# Substitutions in a minibinder against an Fe-S-cluster oxidoreductase

The target is an Fe-S-cluster oxidoreductase from Bacteroidota, or possibly one domain of it.

Target sequence: MDKDLENLRELAQEKLQENKKYFQKLKKRTPKRLDLVVREIHEEEFERTDCLNCGNCCKTTSPMFTYKDIERIAKHLKMKVADFVAQYLRIDEDDFHVLQTSPCPFLDLNDNSCFIYDVRPKACAEYPHTNRKKFIQLANLTIKNTEVCPATYRILEELKKRLPQS

Starting binder sequence: SREERRRRLRELVREQRRLLRRLERENGPSVLSRFDAYFEELFAENPLDDDDDDEAFEEFLRELRDYRDDMISRMLGRHR

Predicted starting complex, target first:
Amino acid sequence: MDKDLENLRELAQEKLQENKKYFQKLKKRTPKRLDLVVREIHEEEFERTDCLNCGNCCKTTSPMFTYKDIERIAKHLKMKVADFVAQYLRIDEDDFHVLQTSPCPFLDLNDNSCFIYDVRPKACAEYPHTNRKKFIQLANLTIKNTEVCPATYRILEELKKRLPQS
Amino acid sequence: SREERRRRLRELVREQRRLLRRLERENGPSVLSRFDAYFEELFAENPLDDDDDDEAFEEFLRELRDYRDDMISRMLGRHR
Repeated sequence: MDKDLENLRELAQEKLQENKKYFQKLKKRTPKRLDLVVREIHEEEFERTDCLNCGNCCKTTSPMFTYKDIERIAKHLKMKVADFVAQYLRIDEDDFHVLQTSPCPFLDLNDNSCFIYDVRPKACAEYPHTNRKKFIQLANLTIKNTEVCPATYRILEELKKRLPQS
Repeated sequence: SREERRRRLRELVREQRRLLRRLERENGPSVLSRFDAYFEELFAENPLDDDDDDEAFEEFLRELRDYRDDMISRMLGRHR
């Protein structure tokens, strides 16, 4: 697992300049079908990729928790909001609520499942954000996610094949 | 033209402030004030005064859009 993740980071870093140029060109002339094409690639990728076999984003990173996420999760866990925040979250340098610890305390390390899956943060439910409108606004995010998520790396590589810019 | 540049800038700033106000409501204070500080720093050299340098003005707008996209990326992204 860790060796595969090291290879992913290296592969993503080797593509960094190429991907930056790709999105620069894509921003200048954004195809009307961009969001549809990305969604199709996303769906194809996740038909054959099971995140239970990876878990890297839960093991190494944290989502940002919105106020609505915090309220929903605390209610599910039958905790006061203040107690949930004190036990699990911290304020980062951008004033966002993020997890205090890594790996995620809600990750089951035995099978990579999430103890709070049904109420998980919006950022987790929508990760890696390759199935939404206005994808072009997520260029920088998508590039960063290729360092963490093998599925995102493959999705971006396939996007460049289907909508080439050079 | 200067009037067209002013209109375009006003529309972009209004759109970005609307987005940031929504994000601030959901996540906590400071994102709107950070944008205002960044805008004032970037606008310190008034780009509207360079009548014939459309490239400098477009770069200024690009920097504002990059700020928006960076904030979105931080809101949706994963943190170490």

Nothing here is measured in an assay: every structure and every effect on binding is a model's prediction.

## Design 1

Q: Should the binder substitutions p.Gly28Glu/p.Arg78Ser go into the affinity-maturation round?

A: No; they are predicted to undermine binding. In the starting binder, the backbone of loop residue Gly28 hydrogen-bonds to target Tyr67. Binder Arg78, on a short strand, hydrogen-bonds to target Cys57 and Thr61 and rests against Ser62, Pro63 and Tyr127. The altered binder cannot be placed reliably. Serine may be too short to replace arginine, or the loop may need glycine's flexibility.

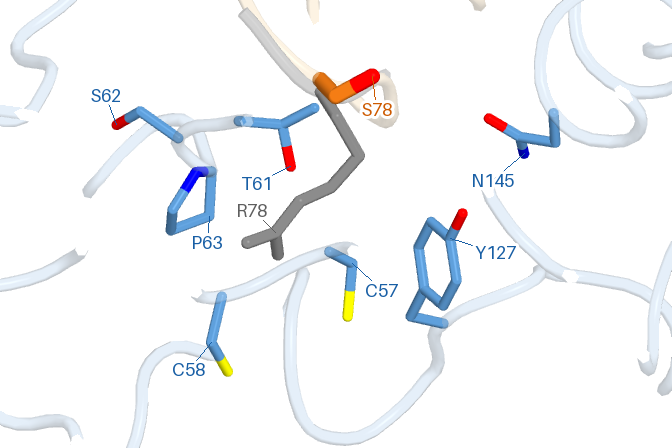
The p.Arg78Ser site, with the old side chain gray, the new one orange, and target residues including Cys57, Thr61 and Tyr127 blue. Dashes in these pictures mark polar contacts in a single prediction; only those that persist from model to model count as bonds in the text.

## Design 2

Q: Would p.Arg22Gln be a gain or a loss for binding to the target?

A: Neither one, the model predicts, so the parent sequence stays. Neither arginine nor glutamine makes a lasting target contact from this spot in the binder's first helix, which probably explains why losing the charge matters little.

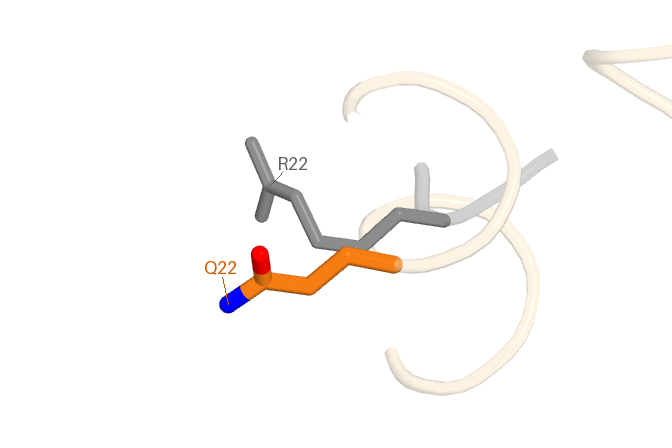
The p.Arg22Gln site, with no target residue near enough to draw.

## Design 3

Q: Put plainly, does p.Arg80Asn help or harm binding?

A: It helps predicted binding, and this design becomes the parent sequence. The binder's terminal Arg80 makes a backbone hydrogen bond to target Arg90 but holds its positive charge near target Arg9. Asn80 only grazes target Thr60, Thr61 and Arg90. Elsewhere, binder Glu26 meets target Thr66, and binder Arg34 loses a hydrogen bond to target Asp94. A small, neutral, polar residue probably suits this position by easing repulsion.

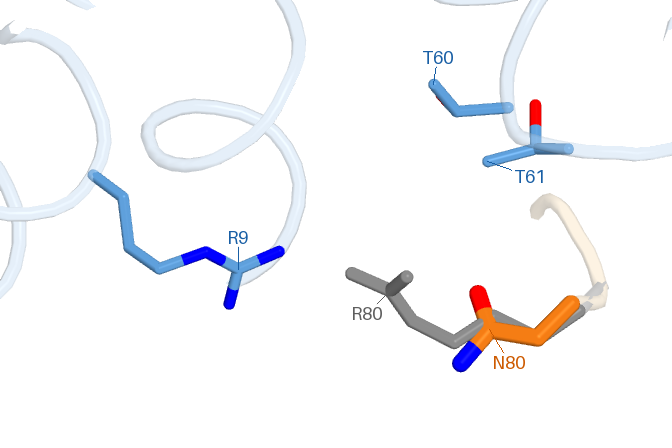
The p.Arg80Asn site with target Arg9, Thr60 and Thr61.

## Design 4

Q: Does p.Arg34Gln/p.Asn80Tyr belong in the affinity-maturation round?

A: No; modelled binding weakens. In the binder's second helix, Arg34 forms a salt bridge with target Asp94 and a hydrogen bond to the Glu93 backbone. The new binder docks differently: its Gln34 bonds to target Gln137, and its Tyr80 lies against the target pocket around Cys57, Pro63 and Tyr127. Losing a charge suited to the acidic loop could be responsible, as could adding a bulky ring.

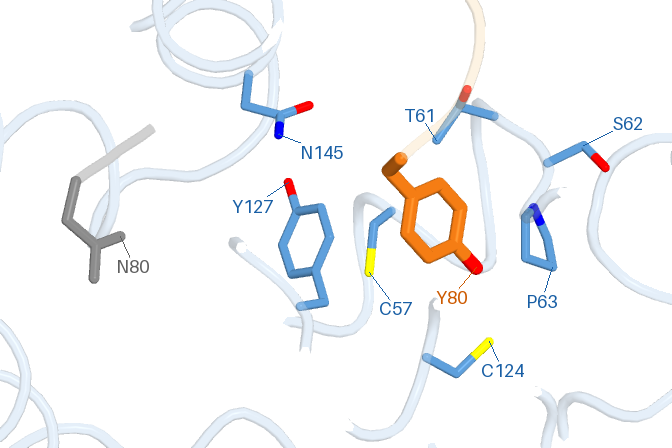
The p.Asn80Tyr site with target Cys57, Pro63, Cys124 and Tyr127, the old binder overlaid on the new pose.

## Design 5

Q: Would binding gain or lose from p.Glu15Gly/p.Asp69Asn?

A: It is predicted to lose. Binder Glu15 brushes target Lys134 and Gln137, whereas glycine makes no stable contact. Binder residue 69, in the third helix, leans on target Gln137 either way. Other contacts fade, including the salt bridge from binder Arg34 to target Asp94. Glycine may loosen the first helix, though this pair alone cannot show that.

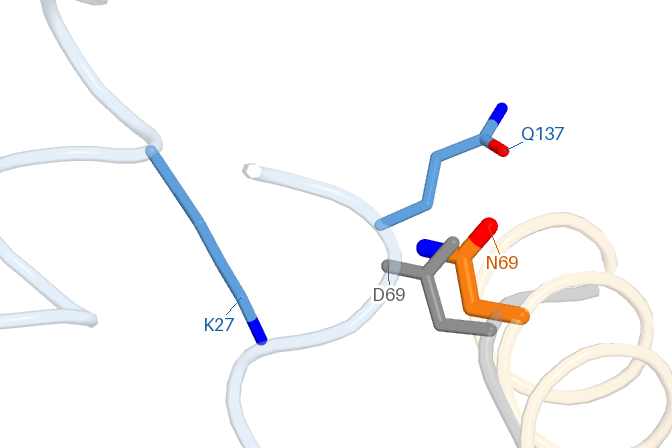
The p.Asp69Asn site with target Lys27 and Gln137.

## Design 6

Q: In plain terms, is p.Arg78Lys helpful or harmful to binding?

A: Harmful, by prediction. Lysine keeps the positive charge and still lies against target Cys57, Thr61, Ser62, Pro63 and Tyr127, but the hydrogen bonds to Cys57 and Thr61 disappear. Charge and length appear insufficient here: arginine's flat guanidinium group can donate hydrogen bonds across a wider span than lysine's single amine.

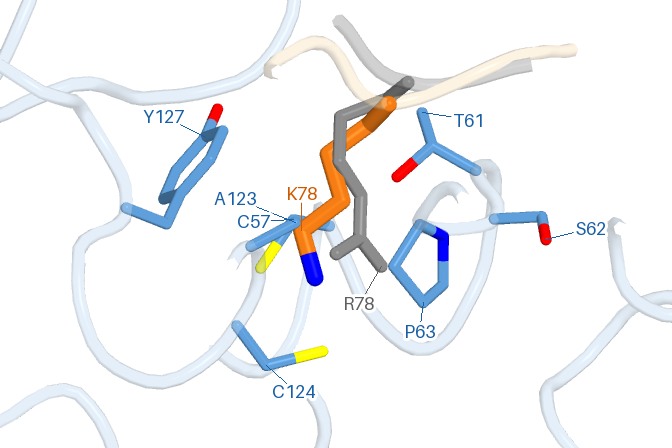
The p.Arg78Lys site with target Cys57, Thr61, Pro63 and Tyr127.

## Design 7

Q: Should affinity maturation take up p.Met75Val/p.Arg78Tyr?

A: No; the pair is expected to weaken binding. In the parent sequence, Met75 of the third helix lightly touches target Met64 and Phe96, while binder Arg78 bonds to target Cys57 and Thr61. The model finds no dependable docking for the new design. Valine is a poorer helix former and tyrosine lacks arginine's several hydrogen-bond donors, so either could contribute.

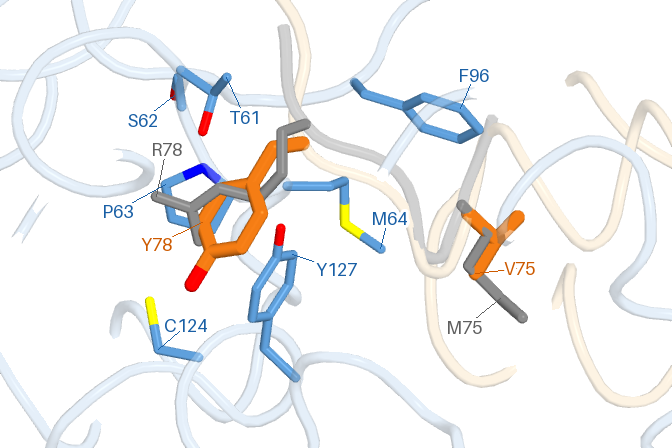
The p.Met75Val/p.Arg78Tyr sites with target Thr61, Met64, Phe96 and Tyr127.

## Design 8

Q: Is p.Gly28Arg/p.Leu76Met a gain or a loss for binding?

A: A computed loss. Beforehand, binder Gly28 skims target Tyr67, and binder Leu76, ending the third helix, nestles against target His129, Leu138 and Leu141. Afterwards the placement is too uncertain to read contacts from. Both replacements of Gly28 give this result, hinting that the loop needs glycine, but each comes with a second substitution.

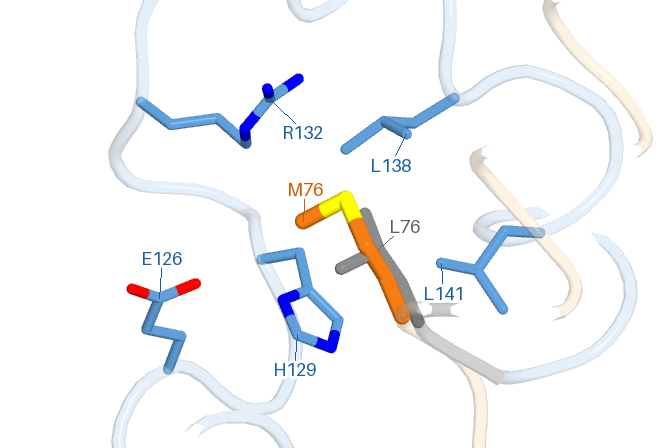
The p.Leu76Met site with target His129, Leu138 and Leu141.

## Design 9

Q: Simply put, does p.Asn27Ala/p.Gly77Met help or harm binding?

A: It helps greatly in the model, and both substitutions enter the parent sequence. In the binder's loop, Asn27 has a backbone hydrogen bond to target Tyr67, whereas alanine settles against target Met64 and Phe96. On the binder's strand, Gly77 hardly reaches the target, whereas methionine presses against target Thr61, Tyr127 and Leu141.

Binder Met71 also reaches target Phe96, and binder Arg78 gains backbone pairing with target Ser62 and a salt bridge to Asp92, although a few other contacts lapse. Covering more nonpolar surface is a likely reason for the improvement, but neither substitution can be credited alone.

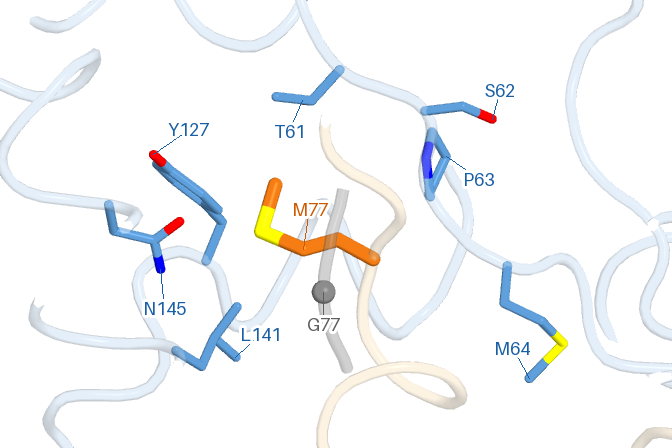
The p.Gly77Met site with target Thr61, Tyr127 and Leu141.

## Design 10

Q: Should p.Glu26Val/p.Pro29Val advance to affinity maturation?

A: No; predicted binding falls sharply. Closing the binder's first helix, Val26 keeps glutamate's backbone bond to target Tyr67 and adds contact with Thr66. Binder Val29 sits against target Asp95 and Phe96, where proline only skirts Tyr67 and Asp95. Yet the binder shifts, and its Ser30, Val31 and Arg34 lose contacts with target Asp95, Phe96 and Glu93, respectively. The pair may reshape the turn that positions the second helix.

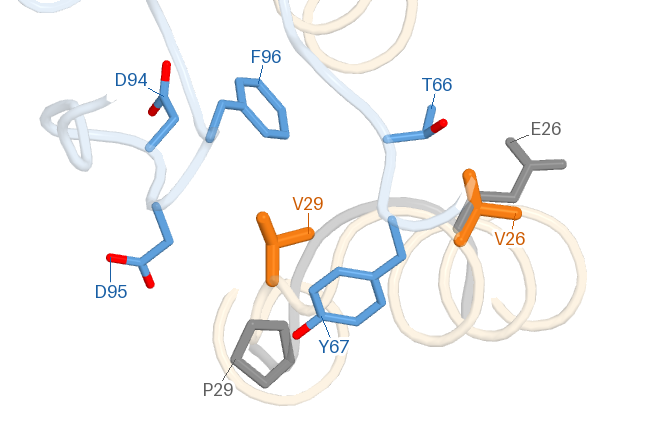
The p.Glu26Val/p.Pro29Val sites with target Thr66, Tyr67, Asp95 and Phe96.

## Design 11

Q: Would p.Asp69Leu/p.Asn80Leu bring a gain or a loss in binding?

A: A large predicted loss. Binder residue 69 still meets target Gln137. Binder Asn80, which now hydrogen-bonds to the backbone of target Thr60, gives way to a leucine that scarcely reaches it. The pose moves, separating binder Ala27 and Val31 from target Met64 and Phe96. Leucine's side chain cannot hydrogen-bond, a plausible cost, though position 69 may share the blame.

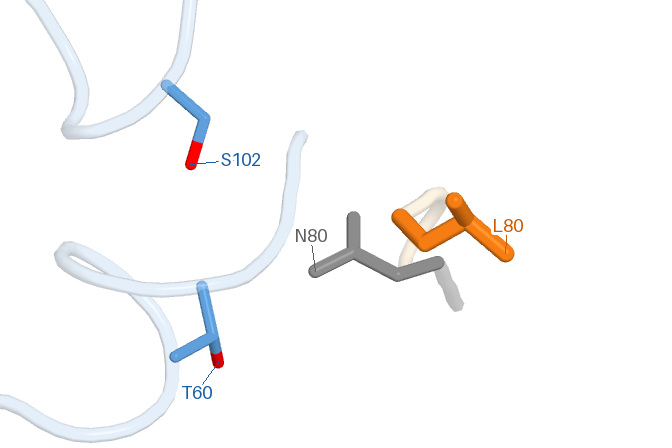
The p.Asn80Leu site with target Thr60 and Ser102.

## Design 12

Q: Plainly, is binding helped or harmed by p.Arg25Thr/p.Met75Glu?

A: Harmed severely, the model predicts. Binder residue 25, in the first helix, only brushes target Tyr67 in either form. Binder Met75 lies against target Met64 and Phe96; glutamate keeps Met64 but trades Phe96 for a salt bridge to target Lys122. Binder Met71 and Met77 also lose contact with target Phe96 and Tyr127. A charge probably suits this oily patch poorly, though its effect is not isolated.

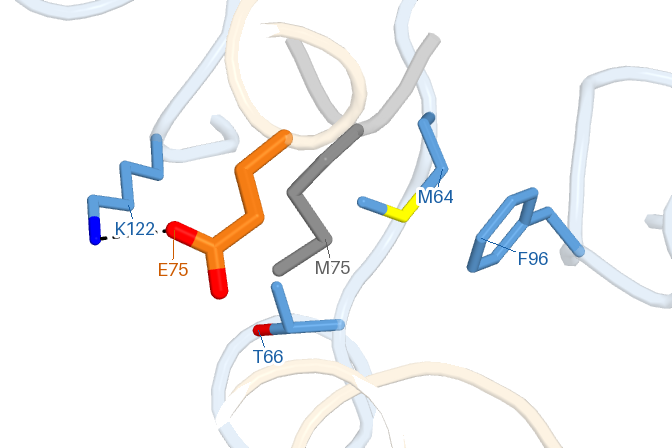
The p.Met75Glu site with target Met64, Phe96 and Lys122.

## Design 13

Q: Should p.Val31Pro go into the affinity-maturation round?

A: No; it seems to undermine binding in the model. Val31, in the binder's second helix, rests on target Phe96, while proline holds no steady contact. The binder shifts, its Met71 leaves target Phe96, and its Arg34 loses a salt bridge to target Asp95. New hydrogen bonds from binder Arg78 apparently cannot compensate. Proline, lacking a backbone NH, may also distort the helix.

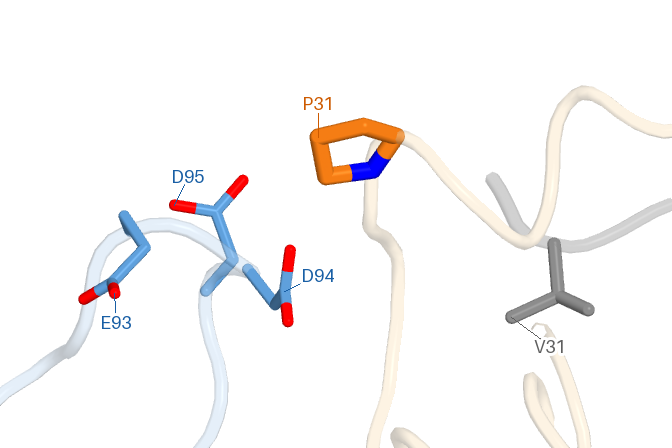
The p.Val31Pro site with target Glu93, Asp94 and Asp95, the old binder overlaid on the new pose.

## Design 14

Q: Would p.Leu76Ser count as a gain or a loss for binding?

A: Neither, as computed, and the parent sequence keeps leucine. Serine retains contact with target His129 but gives up Leu138 and Leu141. Meanwhile binder Ile72 reaches target Leu138, and binder Arg74 gains contacts with target Glu93 and Phe96. These neighbours may make up for the smaller side chain.

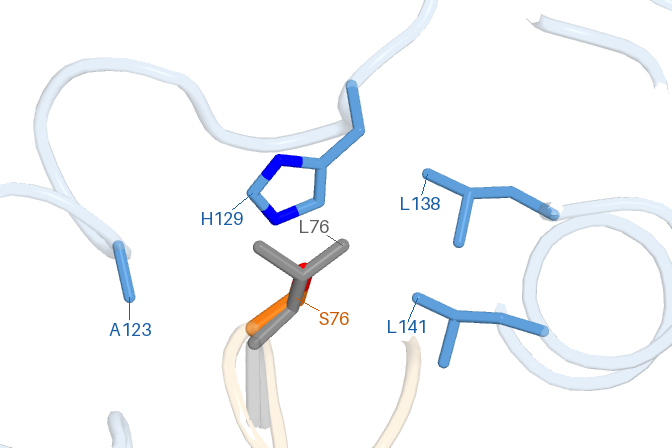
The p.Leu76Ser site with target His129, Leu138 and Leu141.

## Design 15

Q: Does p.Asp69Asn alone help or harm binding?

A: Neither, really; predicted binding is about the same, and the substitution is not kept. Both of these similarly shaped residues lean on target Gln137, so the charge seems dispensable. This points to p.Glu15Gly as the likelier cause of the loss in design 5, although the parent sequence differs.

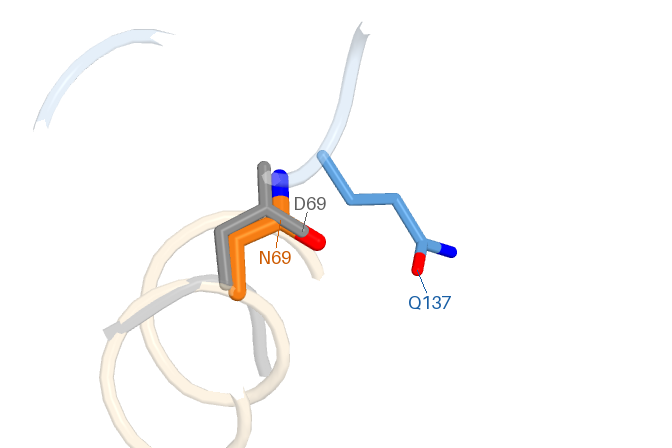
The p.Asp69Asn site with target Gln137.

## Design 16

Q: Does p.Glu26Tyr merit a place in affinity maturation?

A: No; it is predicted to undermine binding badly. Binder Glu26 shares a backbone hydrogen bond with target Tyr67, while tyrosine instead lies against target Thr66. Binder Arg34 switches its salt bridge from target Asp95 to Asp94, and binder Asn80 loses its bond to target Thr60. The lost Tyr67 bond may not be the whole explanation, since the valine in design 10 keeps it and that pair also fares badly.

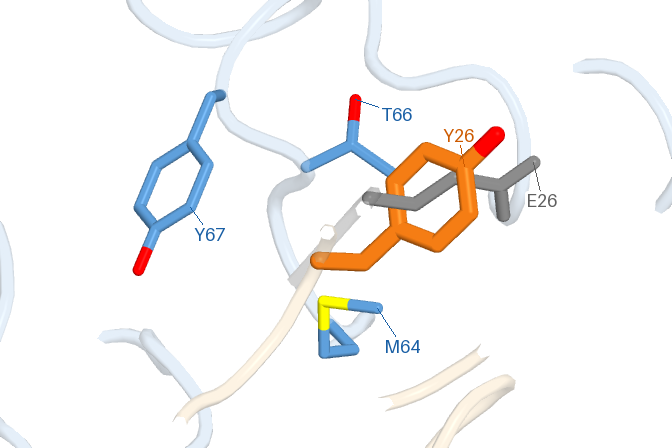
The p.Glu26Tyr site with target Met64, Thr66 and Tyr67.

## Design 17

Q: Would p.Arg74Lys be a gain or a loss for binding to the target?

A: A predicted gain, and it joins the parent sequence. From the binder's third helix, lysine preserves arginine's contact and salt bridge with target Asp94 and also touches Phe96. Binder Met77, Arg78 and Asn80 add contacts with target Asn145, Val98 and Thr61, respectively. The slimmer side chain may fit better beside the aromatic ring while still pairing with the acid.

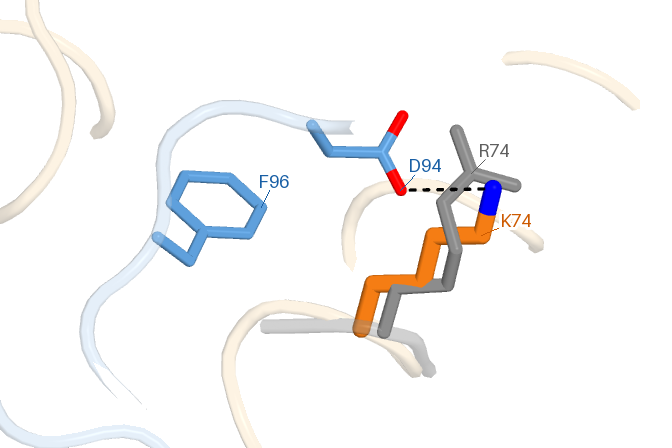
The p.Arg74Lys site with target Asp94 and Phe96.

## Design 18

Q: Put plainly, does p.Val31Pro help or harm binding in this parent sequence?

A: It harms modelled binding greatly, so valine stays. Binder Val31 again rests on target Phe96, and proline again makes no lasting contact. Two losses in different backgrounds suggest that this contact, the local helix shape, or both matter.

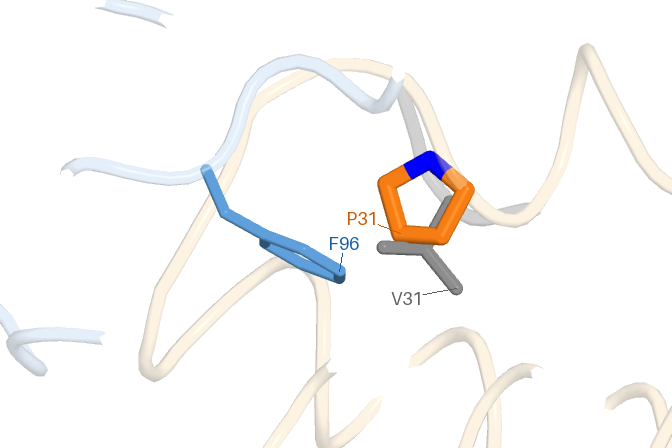
The p.Val31Pro site with target Phe96.

## What the predictions favor

The best overall is design 17, carrying p.Asn27Ala/p.Arg74Lys/p.Gly77Met/p.Arg80Asn. It is predicted to bind far better than the starting binder, and its interface is modelled with confidence.

Final binder sequence: SREERRRRLRELVREQRRLLRRLEREAGPSVLSRFDAYFEELFAENPLDDDDDDEAFEEFLRELRDYRDDMISKMLMRHN

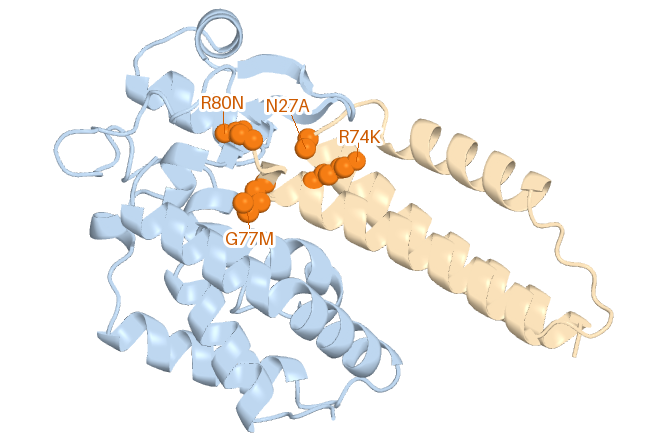
The whole final complex, with the target pale blue, the binder pale orange, and side chains that differ from the start as orange spheres.

The predictions favor nonpolar cover for two target patches. Binder Ala27, Val31, Met71 and Met75 gather around target Met64 and Phe96, while binder Met77 supplies a long, flexible side chain against target Tyr127 and Leu141. The target's acidic stretch from Asp92 to Asp95 is met by positive charges at binder positions 34, 74 and 78. Lysine is preferred at 74 and arginine at 78, though the latter comparison predates that residue's move toward the acids.

Backbone hydrogen bonds join binder Glu26, Leu76, Arg78 and Asn80 to target Tyr67, Met64, Ser62 and Thr60, respectively. In the binder, the model favors keeping glutamate at 26 and a small, neutral, polar residue at 80, while tolerating Gln22, Asn69 and Ser76.

The clearest things to avoid in the binder are Pro31, Tyr26, Lys78 and Arg80. With less certainty, because the evidence comes from pairs, the predictions also discourage a negative charge at 75, glycine at 15, bulky nonpolar or aromatic residues at 80, and replacing Gly28, Pro29 or Arg34.